# Changes to a minibinder against Rothia RNA polymerase subunit beta

The target was the DNA-directed RNA polymerase subunit beta from Rothia, possibly a single domain of it.

Target sequence: MSERERAETAQTQPEQQTQPEAQNQPEVGSQPGGLTPVERRILEVERRRFKHQGSKEKAIIAAGFTPIAYYQRLNVMLDDERVRAAAPQIIDVLRARRDTD

Starting binder: LLRRLSGGGEVTLEFLYEATKEFFDELEANNEPAPPVEIFLNYIFLRYFPPEGSKEEGYSTISPETRRLVKKILRKQYKKEKKKFLRRMRRRQ

Predicted structure:
């Protein structure tokens, strides 16, 4: 038996790397149920509070989106089970806002 | 009606028509297909009319009654603008 498979090969050795990735496209982002960088940027904007629409739209543009593309993407994300699984709290809040009876 | 553009972001037919037109204009500019109407409605409400409307993310306050009326108007306008959009996309080849 080999306890090697357990720890060795730290060939990637994130050895207590613990540094938040700046890119995340390479690894965590591609994990099952992970969010893509685009999706993360959208949710980061949605987590913020804005006093008025103009401020939010500026943040949307700064994140690299037109407002329409942003909201179209957000709308798709709200119905995507993968995205919900990765960020259930915020997705549930946004769905409630969208689906108000 | 059309000129009742109260500065407070009150919901007017002009606003709803412009928002619908803007949506399709951007799809055309990006050569994208029209999504289902429910996607368009969700986009409008996520962007302009969250349930509370007046808090940090709601920029226009509307009652539940007005919300239902807005949905009916937008469904009608969406169909109308979609027809125009499809004709424009065919002409642009």
């Amino acid at each position: 038996m080999s306890e090697r498979e357990r720890a060795e090969t730290a060939q990637t050795q994130p050895e207590q790397q613990t540094q938040p990735e700046a890119q995340n496209q390479p690894e965590v982002g591609s994990q099952p149920g992970g969010l893509t960088p685009v999706e993360r940027r959208i949710l980061e904007v949605e987590r913020r509070r804005f006093k008025h629409q103009g401020s939010k739209e500026k943040a949307i543009i700064a994140a690299g989106f037109t407002p329409i593309a942003y909201y179209q993407r957000l709308n798709v994300m709200l119905d995507d089970e993968r995205v919900r699984a990765a960020a259930p709290q915020i997705i549930d809040v946004l769905r409630a806002r969208r689906d108000t009876d | 009606l059309l000129r009742r553009l109260s500065g407070g972001g009150e919901v007017t037919l002009e606003f709803l028509y412009e928002a619908t037109k803007e949506f399709f204009d951007e799809l055309e500019a990006n050569n994208e297909p029209a999504p289902p109407v429910e996607i368009f409605l969700n986009y409008i409400f996520l962007r302009y009319f969250p349930p509370e409307g007046s808090k940090e993310e709601g920029y226009s306050t509307i009652s539940p009654e007005t919300r239902r009326l807005v949905k009916k108007i937008l469904r009608k306008q969406y169909k109308k603008e979609k027809k125009k959009f499809l004709r424009r996309m065919r002409r642009r080849q």

All structures here were generated by a model, and every effect on binding was predicted from them, not measured.

1. We began with N42D, in the binder's second helix, and the modelled interaction got weaker. In the starting design, our first reference, N42 hydrogen-bonded to target N75 and lay against target R98. With aspartate, the model could not place the binder reliably. Aspartate is about the same size but lacks the amide's hydrogen-bond donor, which may have mattered more than any attraction to the arginine.

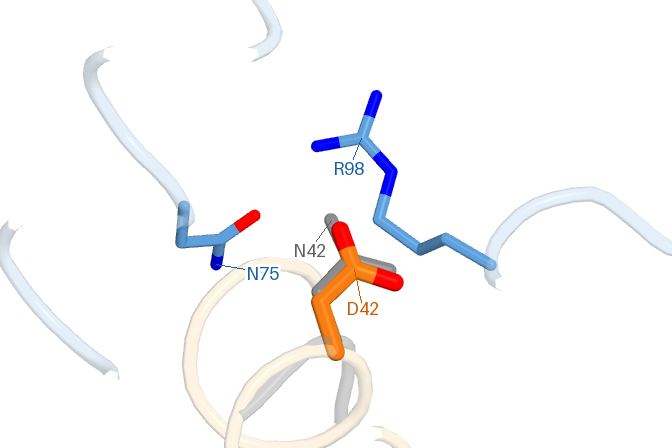
N42D overlaid on the reference pose, with the old side chain in gray, the new one in orange, and target N75 and R98 in blue. Here and below, any dashes link polar atoms that lie close in one sampled model; some don't hold up in repeat predictions, and the text doesn't count them.

2. R47F, farther along that helix, gave a poorer predicted binder. The arginine had formed a salt bridge with target E57 while resting on target Y71. The variant's placement was uncertain, but phenylalanine cannot form a salt bridge, so the lost charge was a plausible cause.

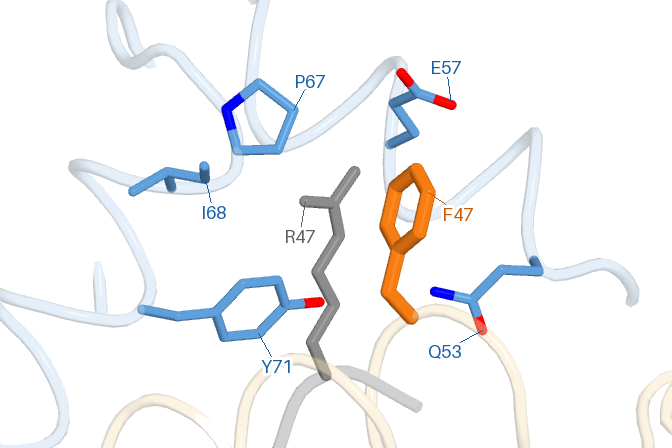
R47F with target Q53, E57, I68 and Y71.

3. The loop change Y59G left the prediction about level. The tyrosine had leaned on target Q53 and K56, and removing its side chain left no dependable pose. The outcome suggested that this packing contributed little, and the starting design remained the reference.

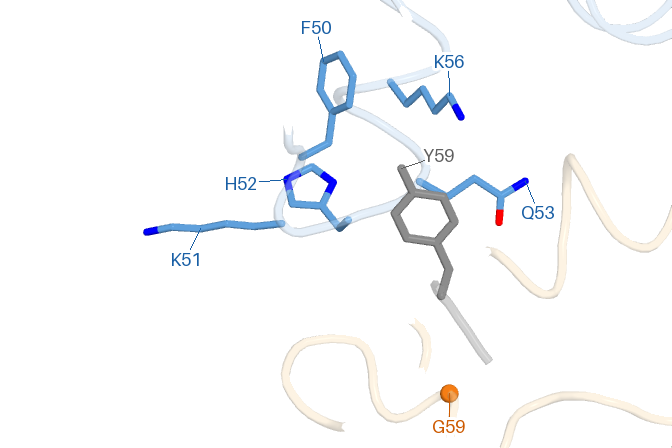
Y59G overlaid on the reference pose, near target F50, Q53 and K56.

4. With E26D, in the first helix, the modelled interface improved. Glutamate had hydrogen-bonded to target T66 and touched target I68. The shorter aspartate kept only the I68 contact, and the binder shifted on the target. Losing a hydrogen bond does not explain a gain, though the new seating might. This variant became the reference.

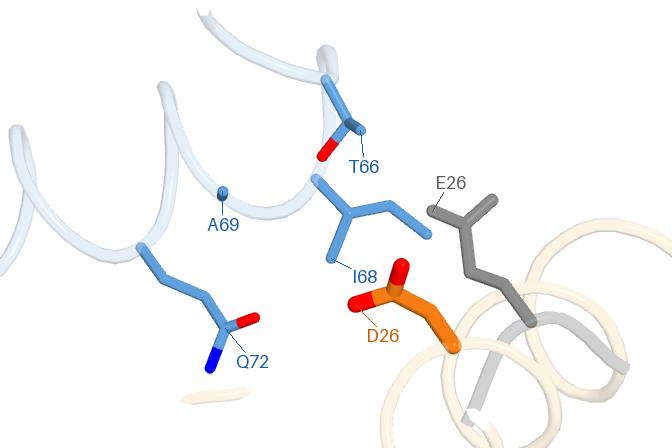
E26D beside target T66, I68, A69 and Q72.

5. Y43M, in the second helix, made the modelled interaction much stronger. Tyrosine had packed against target I68 and Y71, and methionine kept both while also reaching target Q72. The pose moved again: binder L46 picked up target L74, and binder R47 lost a backbone hydrogen bond with target Q53. A flexible, nonpolar chain probably fitted this helical surface better than a broad, rigid ring. The new reference carried both E26D and Y43M.

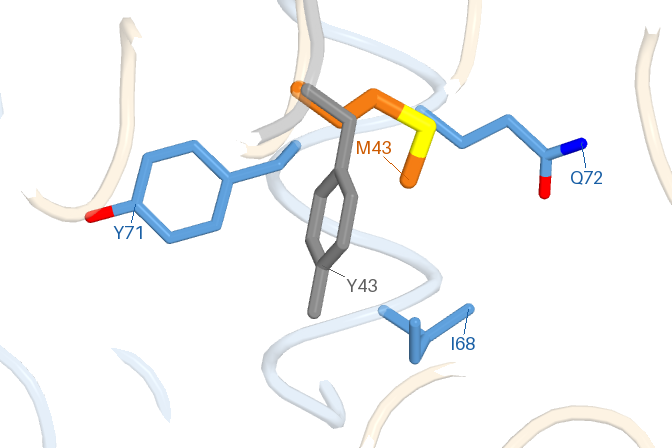
Y43M with target I68, Y71 and Q72.

6. N42D was tried again on this background and came out far behind in the prediction. The reference still had the asparagine bonded to target N75 and packed against target R98, while the aspartate variant again found no convincing placement. Two losses on different backgrounds argued for a neutral amide here.

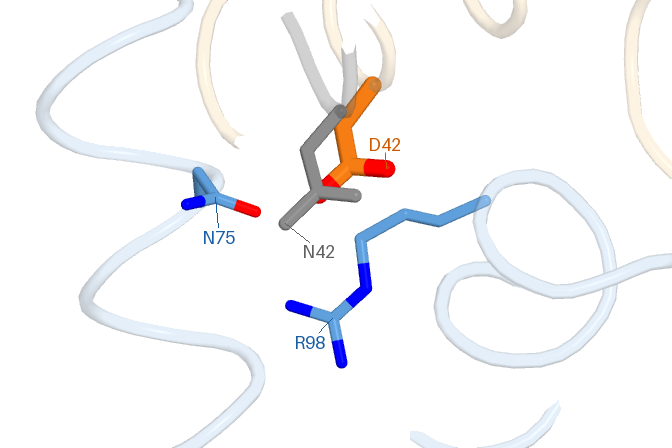
N42D superimposed on the reference pose, beside target N75 and R98.

7. L27V, in the first helix, was less likely to bind, by the model. Both leucine and valine touched target I68, so no lost partner accounted for the result. Valine is shorter and less comfortable in a helix, and either property could have contributed.

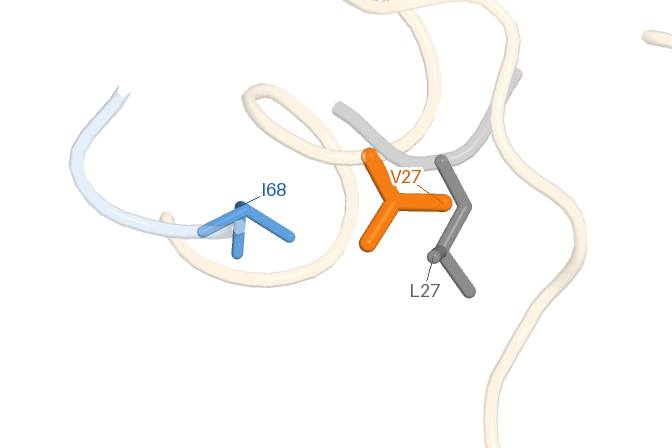
L27V next to target I68.

8. The next variant combined D26E, M43Y and S60P, and the modelled interface deteriorated sharply. Binder E26 recovered its hydrogen bond to target T66, but Y43 no longer reached target Q72, and binder L46 lost a backbone hydrogen bond with target R97. Position 60, in the binder's second strand, had no lasting target contact as serine or proline. Undoing both earlier gains was the likeliest explanation, although proline may also have disturbed the strand.

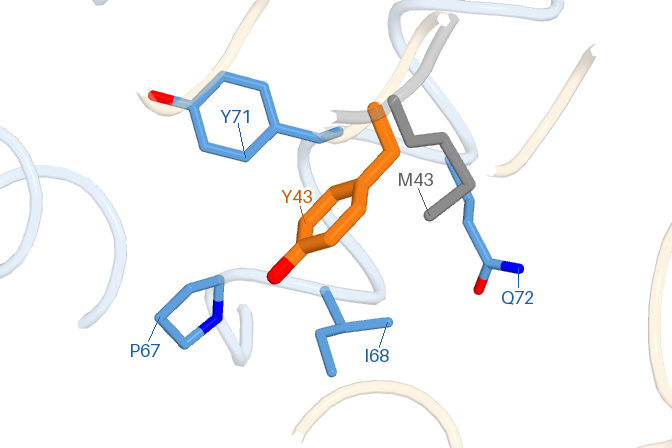
M43Y with target P67, I68, Y71 and Q72.

9. L1M, at the binder's amino terminus, made no real difference to the prediction. Neither side chain held a steady contact with the target, which fitted a neutral exchange of similar nonpolar residues. Variant 5 stayed the reference.

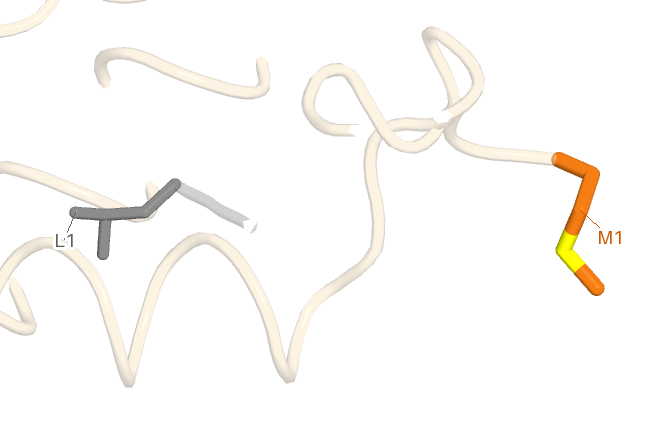
L1M with the old binder overlaid on the new pose and no target residue near enough to draw.

10. K71Y, in the third helix, produced a much poorer predicted binder. The lysine had only grazed target T100 and D101, and the tyrosine variant could not be placed with confidence. Such light contact hardly explained so large a loss. Perhaps the positive charge complemented the acidic end of the target, or the ring suited the binder's own fold poorly.

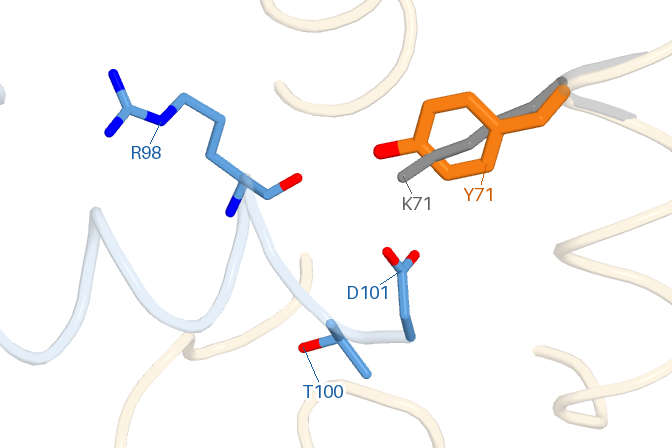
K71Y laid over the reference pose, near target R98, T100 and D101.

11. The modelled interaction got far weaker with L46Y, in the second helix. This leucine had nestled among target Y71, L74, N75, L78 and R98, with a backbone hydrogen bond to target R97. No reliable pose emerged for the variant. A larger ring with a polar hydroxyl was probably more than this closely surrounded site could accommodate.

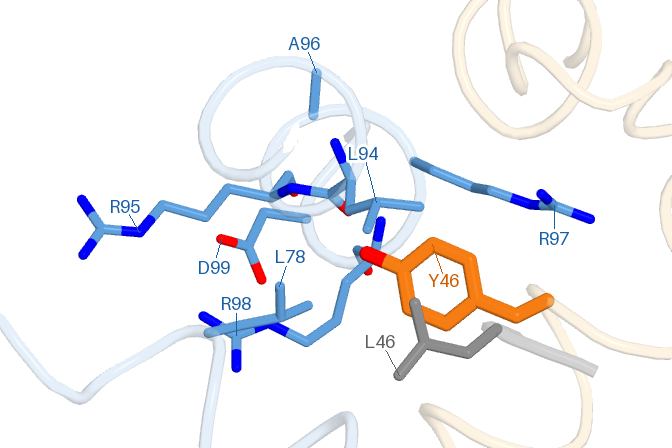
L46Y overlaid on the reference pose, among target L78, L94, R97 and R98.

12. L2Y, R4L and R67Q together fell far behind in the prediction. In the binder's opening loop, L2 had merely brushed target Q53, and R4 had no regular partner. R67, in the third helix, had hydrogen-bonded to the backbone of target R97 and T100 and packed against T100. The variant's pose was uncertain. Those bonds made R67Q the main suspect, but the effects of the three changes could not be separated.

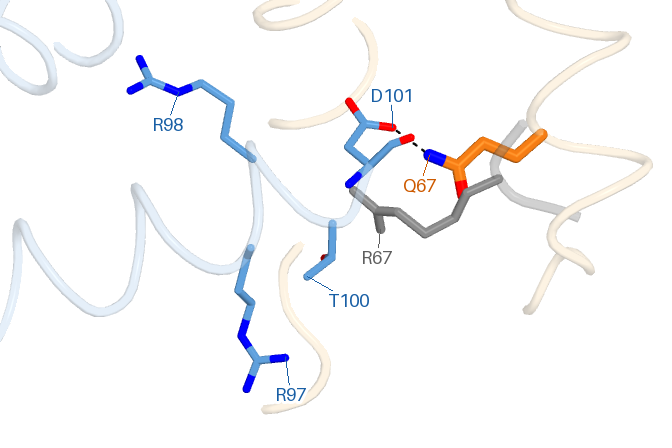
R67Q with target R97, R98, T100 and D101.

13. R67Y alone made the design much less likely to bind, by the model. Again there was no trustworthy pose, and this time position 67 was isolated. Arginine can donate hydrogen bonds to several backbone carbonyls at once, such as those exposed where a helix ends. Tyrosine presumably could not reproduce that hold on target R97 and T100.

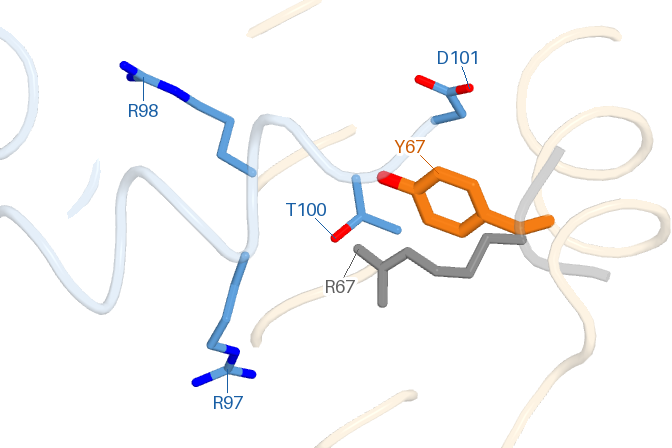
R67Y beside target R97, R98, T100 and D101.

14. With E57N, in a binder loop, the modelled interface deteriorated. The glutamate had rested against target K51, whereas asparagine only skimmed target R48, R49, F50 and R97. The binder shifted, and its L46 lost the backbone hydrogen bond with target R97. A negative charge may have helped to settle the loop beside this basic stretch of the target.

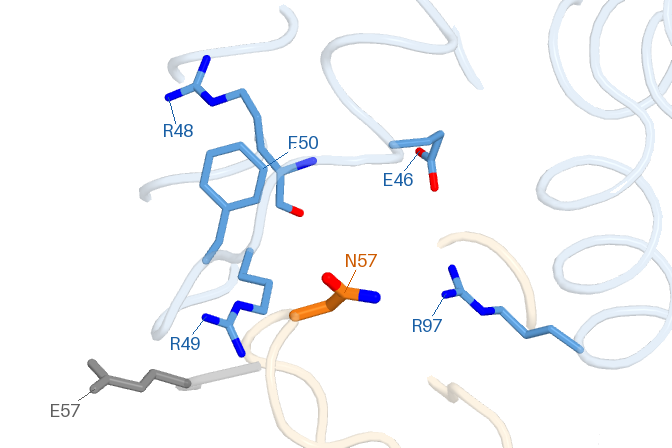
Binder E57N, with the old binder overlaid on the new pose, near target R48, R49, F50 and R97.

15. D26E, P50A and E65K together gave a much better predicted binder. Binder E26 still touched target I68, but did not recover its bond to T66 and sat near the like charge of target E57. Position 50, in the binder's first strand, stayed in marginal contact with target R97, and position 65, in its third helix, had no stable contact before or after. The gains appeared elsewhere, as binder N30 met target T66 and binder P51 packed against target A96 and T100. The benefit therefore seemed indirect, and no single change could take the credit. All three passed into the new reference.

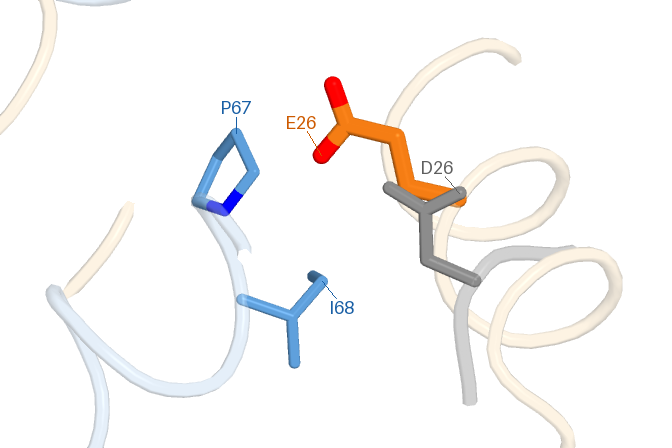
D26E next to target P67 and I68.

16. M43I, R47K and E56D together drew about even in the prediction. Binder I43 kept target Y71 and Q72 but lost I68. Binder K47 stayed on target Y71, giving up the salt bridge to target E57 and gaining a backbone hydrogen bond with target Q53. In the binder's loop, D56 preserved the salt bridge to target R97, and binder E26 added a contact with target P67. Each change conserved charge or nonpolar character, which probably explained the tolerance, though gains and losses might have cancelled. None was kept.

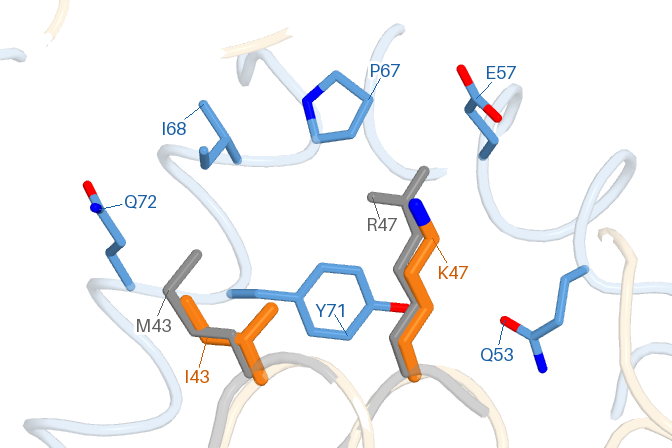
M43I and R47K with target Q53, E57, I68, Y71 and Q72.

17. L2Q left the modelled interaction essentially unchanged. In this reference, the leucine in the opening loop had no persistent target contact, and glutamine made none either. The position appeared indifferent to the added polarity, and the reference stood.

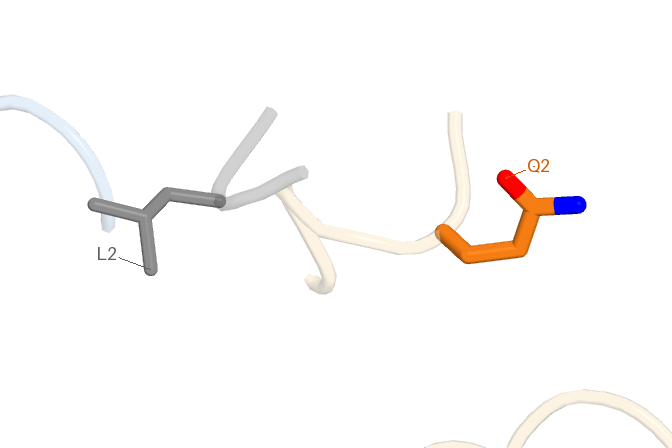
L2Q with the old binder laid over the new pose and no target residue close enough to show.

18. With L46E, F49L and E56R, the modelled interaction became far weaker. Binder L46 had been surrounded by target Y71, L74, N75, L78, L94 and R98. Binder F49, in the first strand, had lightly touched target R97, with which binder E56 formed a salt bridge. The model found no secure placement for the variant. Putting a charge among leucines and turning an attraction into a repulsion could each have been costly, but their shares were unknown.

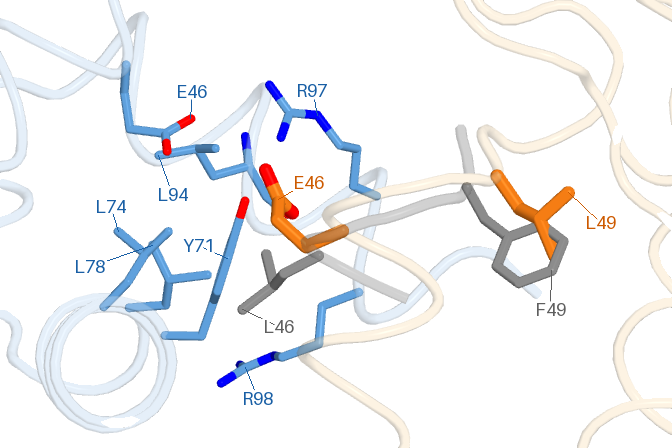
L46E and F49L overlaid on the reference pose, near target Y71, L74, L78, L94 and R97.

Variant 15 was the best design overall, a far better predicted binder than the start, with a confidently modelled interface. It carried Y43M, P50A and E65K, since position 26 had returned to glutamate.

Final binder: LLRRLSGGGEVTLEFLYEATKEFFDELEANNEPAPPVEIFLNMIFLRYFAPEGSKEEGYSTISPKTRRLVKKILRKQYKKEKKKFLRRMRRRQ

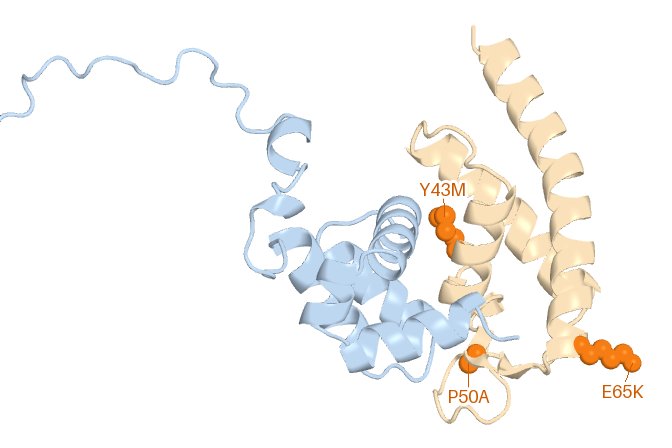
The final complex, with the target in pale blue, the binder in pale orange, and side chains that differ from the start as orange spheres.

What did this target want from a binder? The predictions favored a second helix fitted closely to the target's helical surface from I68 to L78. On the binder, that meant a neutral amide at 42 for target N75, leucine at 46 among the target's leucines, and a long, positive side chain at 47 near target Y71 and E57. At binder position 43, methionine in place of tyrosine was the clearest single gain. Isoleucine at 43 and lysine at 47 were tolerated within one combined variant.

Around that core, the predictions favored leucine over valine at binder position 27, against target I68, and arginine at 67 to hold the target's backbone around R97 to T100. They also supported keeping binder K71 and E57 and, less directly, an acidic residue at 56 for target R97. Alanine at 50 and lysine at 65 were favored only as part of a group, the choice of acid at 26 remained unsettled, and the single changes at binder positions 1 and 2 mattered little.

The changes to avoid, by the model, were aspartate at 42, tyrosine at 43, 46, 67 or 71, phenylalanine at 47, and probably a charge at 46 or a reversed charge at 56.